# Mutating a minibinder against an FHA domain protein

The target is a putative FHA domain containing protein from Actinomycetota.

Target sequence: MAGALICEGCSSTAPADARFCPACGLPLPEVESQPTGVLSAVGGDPALGTPLLIVTRGANAGSRFALGEGTTSIGRQEDSDIFLDDVTVSRRHAQLLRSPDGIEVQDSGSLNGTYLNDRRIERAPLAEGDRLQVGKYKLLFVLEVA

Starting binder: GYLYFDVIIRDGILTVIDKNTGEEYIFQLPRDEDNPAYLVESGGVFVVIYFEDDNLVVQVYDEYDNLLFEEILENFELDDSAEVRIRVRQ

The two are predicted to dock like this:
């Protein structure tokens, strides 16, 4: 039996190595990585909320993408972390770089550009309430507290 | 209100003109299977141009992703010329 993931939001199946549900865009459980000595007691504060990009315009408006530590790719390429299956999105469109100092968005050489608050950017910090545009998709960055 | 656009292809150059503002958006047209559609956002709508199965597809979407306009030019070669005049209600 092949390993498959079940999306907790929409009950669709996804490939075992998928990062996000291809049907609804919700994050899937990650495979546990090699231990590197988690130091969350030093800097992390889970009460600050989960960083999310929420689709506000485009196909599947309402879809949510949680942002993991490190680099999150955005594109039409099937192995993108945020997979936006639309002809206006470049295969490698943009990426988000999350570190303890914050989140930065970076255009990856896209044809149509990456826009933050209606301004074309190559690289810019991302702050709560910012609006990101990738192709026809507009996404809102939020820190969601339970 | 109405929004008016011209989409012009000539000599391998794609020009989209927002007739309400006079703004021009210019792209080179190498046909490449991996290229995304060309996108112009103007006047609160998206003008989307791409090739599919040797057809040139011109579409306009509103901010809610509703299709407002579509024209398909069949069997469009890269050295062909075209002019698509678009009128959409916003």

Nothing here rests on measurement; every structure and outcome is a computed prediction.

## Trial 1

The binder's loop residue A37 touches target V87 and T88 and forms backbone hydrogen bonds with V87 and N112, while Y38 rests against target L111. What follows from A to G at position 37 and Y to F at position 38?

Prediction: The pair is computed to be strongly favorable and becomes the working design. G37 keeps both bonds, F38 still meets L111, and the binder's preceding loop gains hydrogen bonds to target R76, R91 and L111. Glycine may let the backbone settle more closely, though this trial cannot divide the credit.

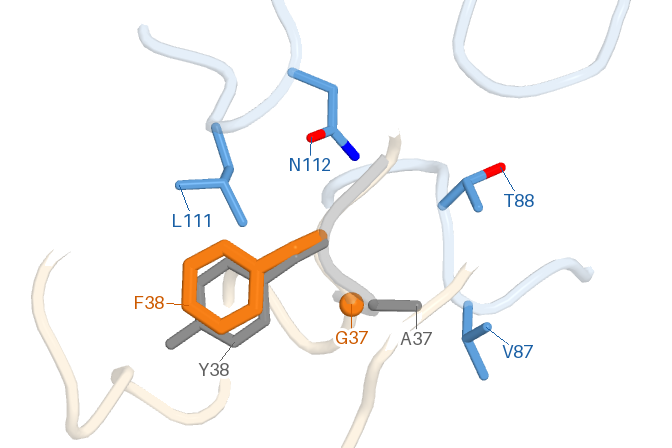
A to G at position 37 and Y to F at position 38 near target V87, T88, L111 and N112, with old side chains gray, new ones orange and target residues blue. The close-ups each come from a single predicted structure, whose polar contacts are dashed; the text counts only contacts that most of the models share.

## Trial 2

L39, on the binder's fourth strand, lies against target T88, N112 and G135, and its backbone hydrogen-bonds to N112. How does L to H at position 39 fare?

Prediction: The mutation is predicted to be strongly deleterious and is dropped. Histidine has the same neighbors but loses the bond, and binder D65 loses a salt bridge to target R57. A flat, polar ring probably fits this spot less well than leucine.

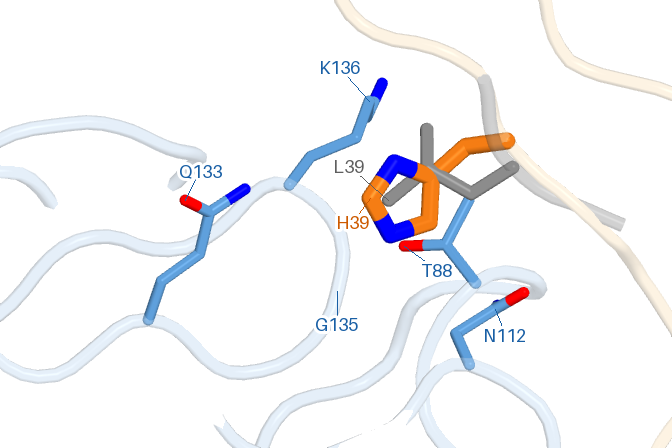
L to H at position 39, with target T88, N112 and G135.

## Trial 3

The backbone of binder E33 hydrogen-bonds to target R76, and L39 sits beside target T88, N112 and G135. What about E to W at position 33 with L to Q at position 39?

Prediction: This combination is computed to be highly unfavorable and is discarded. It cannot be placed reliably on the target. A polar replacement for leucine is a plausible cause, but tryptophan may contribute.

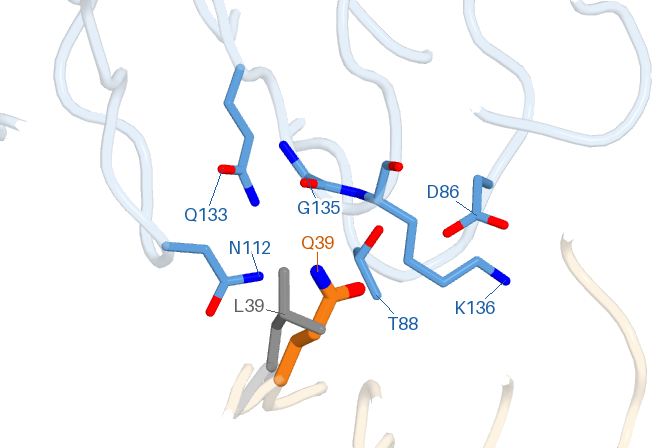
L to Q at position 39, overlaid on the earlier pose near target T88, N112 and G135.

## Trial 4

Binder R10, on the first strand, has no lasting target contact. E41 hydrogen-bonds to target Q133 and forms a salt bridge with K138. What do R to E at position 10 and E to Q at position 41 do?

Prediction: Together they are predicted to be beneficial, and both join the working design. Q41 keeps the hydrogen bond without the salt bridge, and E10 makes no stable contact. Binder P36 now meets target V89, S90 and L111, while the residues before it lose some hydrogen bonds. The slightly more negative net charge might suit this basic patch, but the contacts offer no clear explanation.

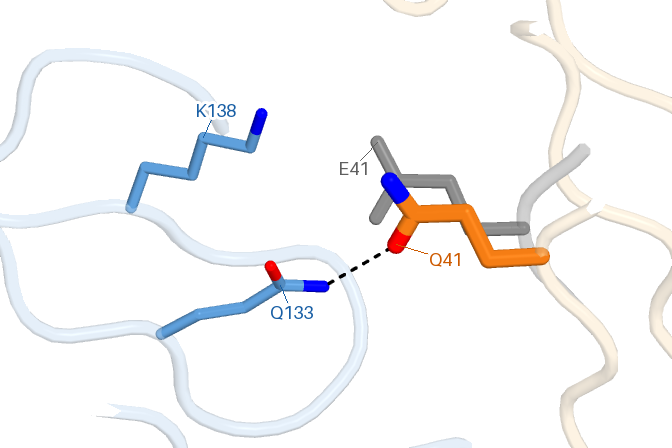
E to Q at position 41, with target Q133 and K138.

## Trial 5

V47, on the binder's fifth strand, makes no persistent contact with the target. Does V to I at position 47 matter?

Prediction: The mutation is predicted to be neutral, so valine stays. Isoleucine also stays clear of the target, which probably explains the indifference.

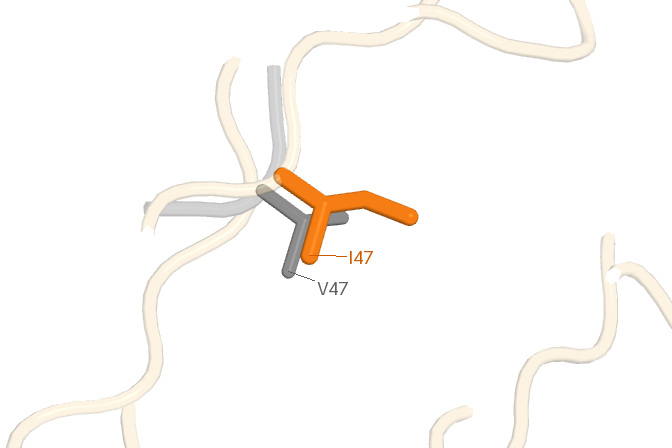
V to I at position 47, with no target residue near enough to draw.

## Trial 6

Binder G37 bonds through its backbone to target V87 and N112, and V48 touches target T88. What is the effect of G to F at position 37 with V to L at position 48?

Prediction: A large unfavorable effect is computed, and neither mutation is kept. No dependable binding arrangement emerges. Both add bulk near target V87 and T88, so either could crowd the interface.

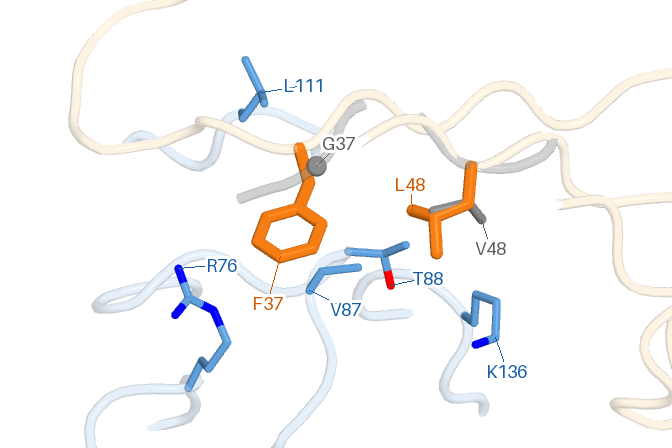
G to F at position 37 and V to L at position 48, overlaid on the earlier pose near target V87 and T88.

## Trial 7

P36, in the binder's loop, rests against target V89, S90 and L111. How does T do in its place, in the mutation P to T at position 36?

Prediction: Threonine is computed to be favorable and enters the working design. It retains S90 and L111, gives up V89, and hydrogen-bonds to target R76. The likely advantage is a hydroxyl group, which proline lacks, on a side chain that remains compact.

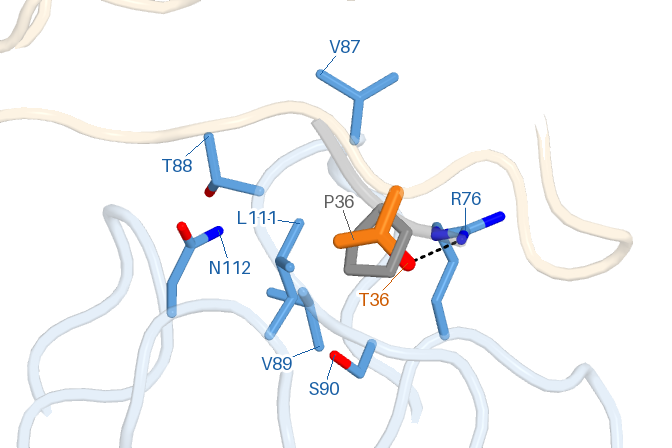
P to T at position 36, with the old binder overlaid on the new pose near target R76, S90 and L111.

## Trial 8

Binder F38 contacts target L111, and Y61, on the sixth strand, lies along target K136. What comes of F to Y at position 38 and Y to F at position 61?

Prediction: The exchange is predicted to be neutral, leaving the working design unchanged. Both rings keep their partners, so the hydroxyls appear to matter little. This hints that glycine supplies most of the gain in trial 1.

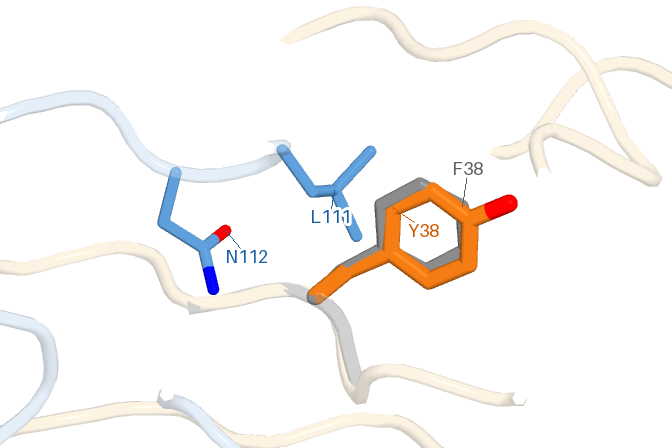
F to Y at position 38, with the old binder overlaid on the new pose near target L111 and N112.

## Trial 9

On the binder's fifth strand, F46 lies against target R57 and K136, and Y50 against V87. What happens with F to W at position 46 and Y to I at position 50?

Prediction: The two are predicted to be deleterious and are set aside. W46 additionally reaches target K138 and I50 still touches V87, but binder Y61 loses K136. The larger ring may disturb its neighbor, or isoleucine may cover V87 less well.

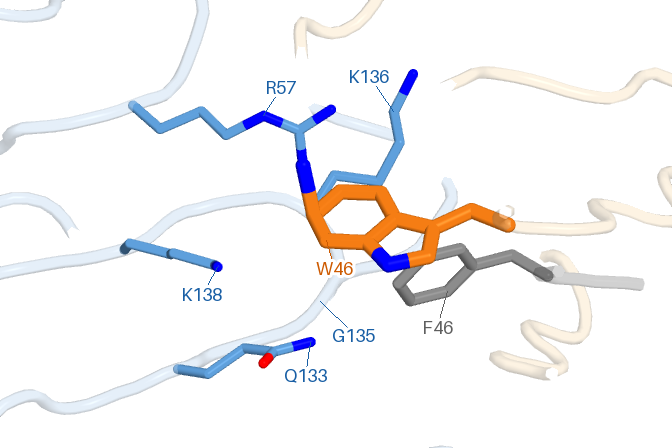
F to W at position 46, with target R57, K136 and K138.

## Trial 10

The binder's F38 and Y61 rings meet target L111 and K136, respectively. How do F to M at position 38 and Y to R at position 61 compare?

Prediction: The result is computed to be unfavorable, so both rings stay. M38 only grazes target L111 and N112, R61 finds no stable partner, and binder F46, D62 and D65 lose contacts with target R57. Flexible chains probably offer less packing surface, and arginine may be repelled by K136.

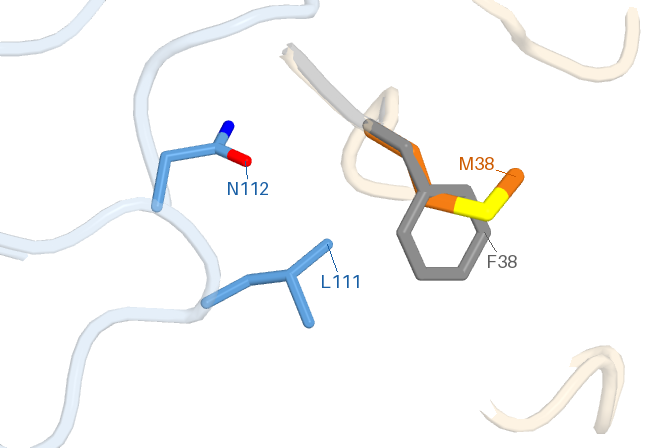
F to M at position 38, with target L111 and N112.

## Trial 11

Binder D34 touches target R91 and hydrogen-bonds through its backbone to R76, while Y61 flanks target K136. What results from D to E at position 34 and Y to E at position 61?

Prediction: This pair is predicted to be deleterious and is not adopted. E34 forms a salt bridge with R91 and E61 with K136, but binder F46 and D65 no longer rest against target R57. Exposed salt bridges often add little, and may not repay the loss of a ring along lysine's hydrocarbon stem.

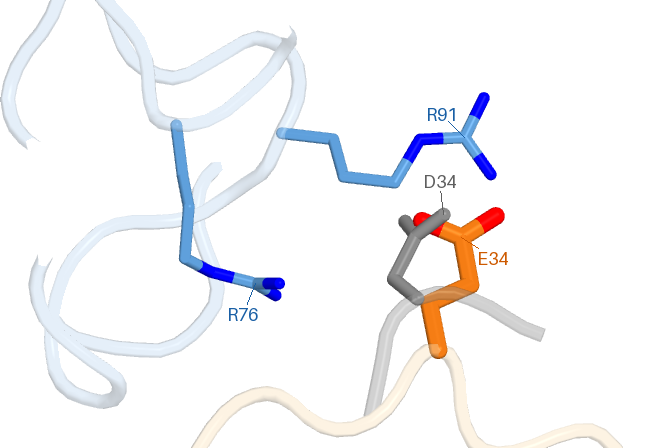
D to E at position 34, with target R76 and R91.

## Trial 12

Binder T36 hydrogen-bonds to target R76 and touches S90 and L111, and F38 also meets L111. What do T to P at position 36 and F to Y at position 38 bring?

Prediction: These reversions are computed to be unfavorable and are dropped. Proline touches target R76 and V87 without the hydrogen bond, and Y38 keeps L111. Binder residues 33 to 35 regain hydrogen bonds, evidently without compensating. Trials 7 and 8 point to losing threonine as the likelier cause.

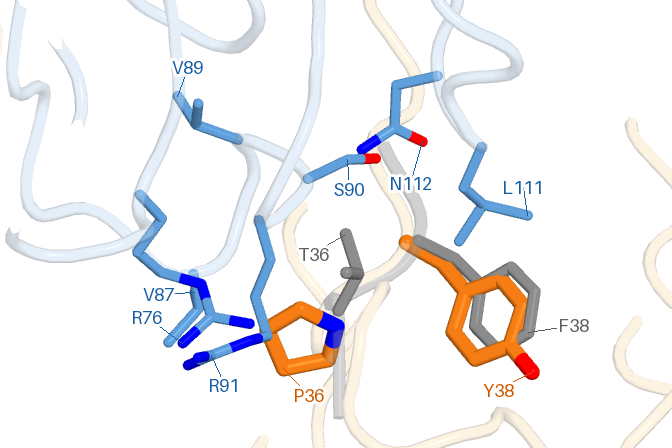
T to P at position 36 and F to Y at position 38, with target R76, V87, S90 and L111.

## Trial 13

Binder L39 nestles among target T88, N112 and G135, and the backbone of D62 hydrogen-bonds to target R57. What follows from L to A at position 39 and D to E at position 62?

Prediction: The combination is predicted to be severely deleterious and is discarded. Alanine keeps the backbone bond to N112 but otherwise touches only T88, E62 loses its hold on R57, and the binder shifts. Alanine probably leaves leucine's space underfilled, although E62 may share the cost.

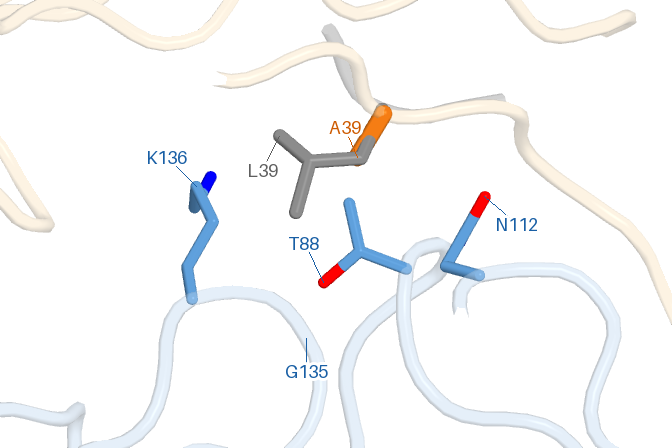
L to A at position 39, with target T88, N112 and G135.

## Trial 14

Binder G37 forms backbone hydrogen bonds with target V87 and N112. What is the effect of G to N at position 37?

Prediction: On its own, this mutation is computed to be highly unfavorable, and glycine stays. The binder has no reliable placement. Space here seems scarce: alanine is accommodated in the starting design, but neither variant with a larger side chain finds a clear fit.

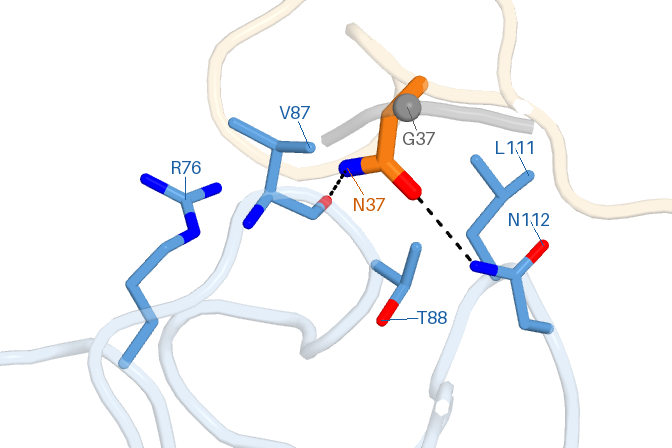
G to N at position 37 near target V87, T88 and N112.

## Trial 15

Binder Y50 leans on target V87, and the backbone of loop residue E63 hydrogen-bonds to target R57. How do Y to E at position 50 and E to Q at position 63 fare?

Prediction: A deleterious effect is predicted, so neither is kept. Both contacts survive, but binder D65 no longer lies against R57. A carboxylate is probably a poor partner for nonpolar V87, and removing a negative charge near R57 may also hurt.

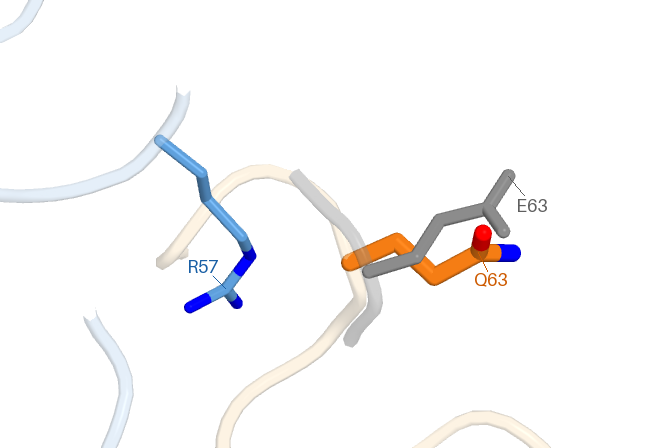
E to Q at position 63, with target R57.

## Trial 16

Binder L39 contacts target T88, N112 and G135, bonding to N112 through its backbone, and Y61 contacts target K136. What about L to P at position 39 with Y to N at position 61?

Prediction: The pair is computed to be very unfavorable and is left behind. No trustworthy complex emerges. Proline lacks a backbone NH and tends to disrupt strands, while asparagine removes the ring beside K136, so both could contribute.

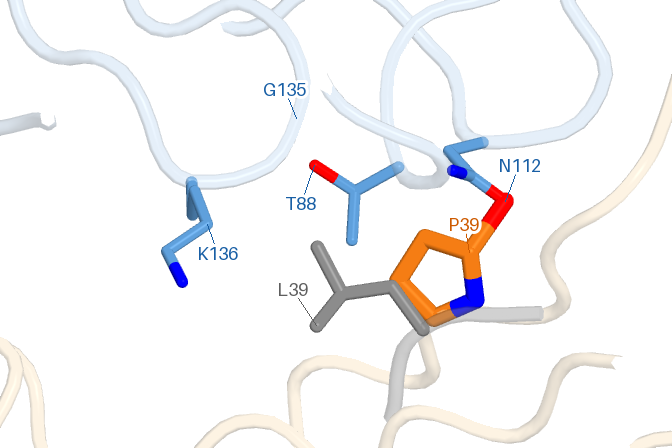
L to P at position 39 near target T88, N112 and G135.

## Trial 17

V48, on the binder's fifth strand, touches target T88. What does V to L at position 48 do alone?

Prediction: The mutation is predicted to be strongly deleterious, and valine stays. Leucine reaches target V87 as well as T88, and binder L39 gains contact with target K136 while Y61 loses it. The longer side chain probably pushes the surfaces out of register, which could also account for much of trial 6.

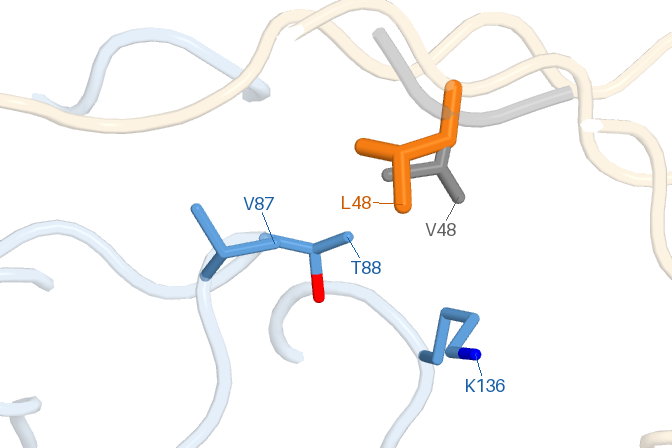
V to L at position 48, with target V87, T88 and K136.

## The final design

The best design is the one from trial 7, predicted to bind far better than the start and with a confidently modelled interface. It carries R to E at position 10, P to T at position 36, A to G at position 37, Y to F at position 38 and E to Q at position 41.

Final sequence: GYLYFDVIIEDGILTVIDKNTGEEYIFQLPRDEDNTGFLVQSGGVFVVIYFEDDNLVVQVYDEYDNLLFEEILENFELDDSAEVRIRVRQ

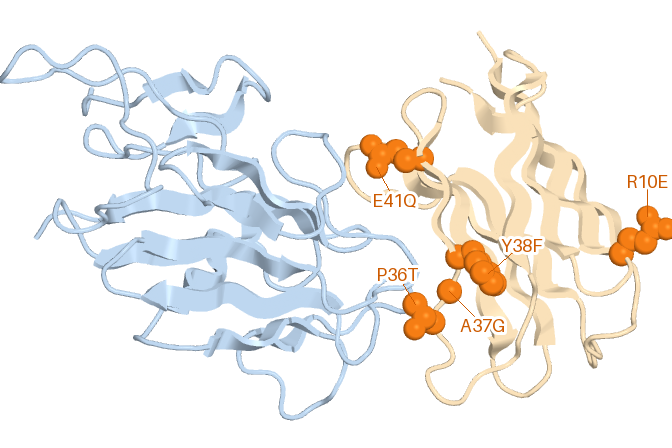
The final complex, with the target pale blue, the binder pale orange and side chains that differ from the start as orange spheres.

## What this target wants

The predictions favor a close fit along the target's V87 and T88 loop and N112. On the binder, that means glycine at position 37 with its backbone bonds intact, leucine at 39 and compact valine at 48. Threonine at 36 adds a hydrogen bond to target R76.

Around this core they favor aromatic rings, though the evidence comes from paired mutations: binder position 38 against target L111, 46 against R57 and K136, 50 against V87, and 61 against K136. Either F or Y appears to serve at 38 and 61. Binder D34, Q41, D62, E63 and D65 supply polar contacts with target R76, Q133, R57 and K136.

The predictions disfavor added bulk at binder positions 37 and 48, polar, small or proline replacements at 39, and trading the rings for charged chains. Extra contacts or salt bridges do not by themselves improve predicted binding.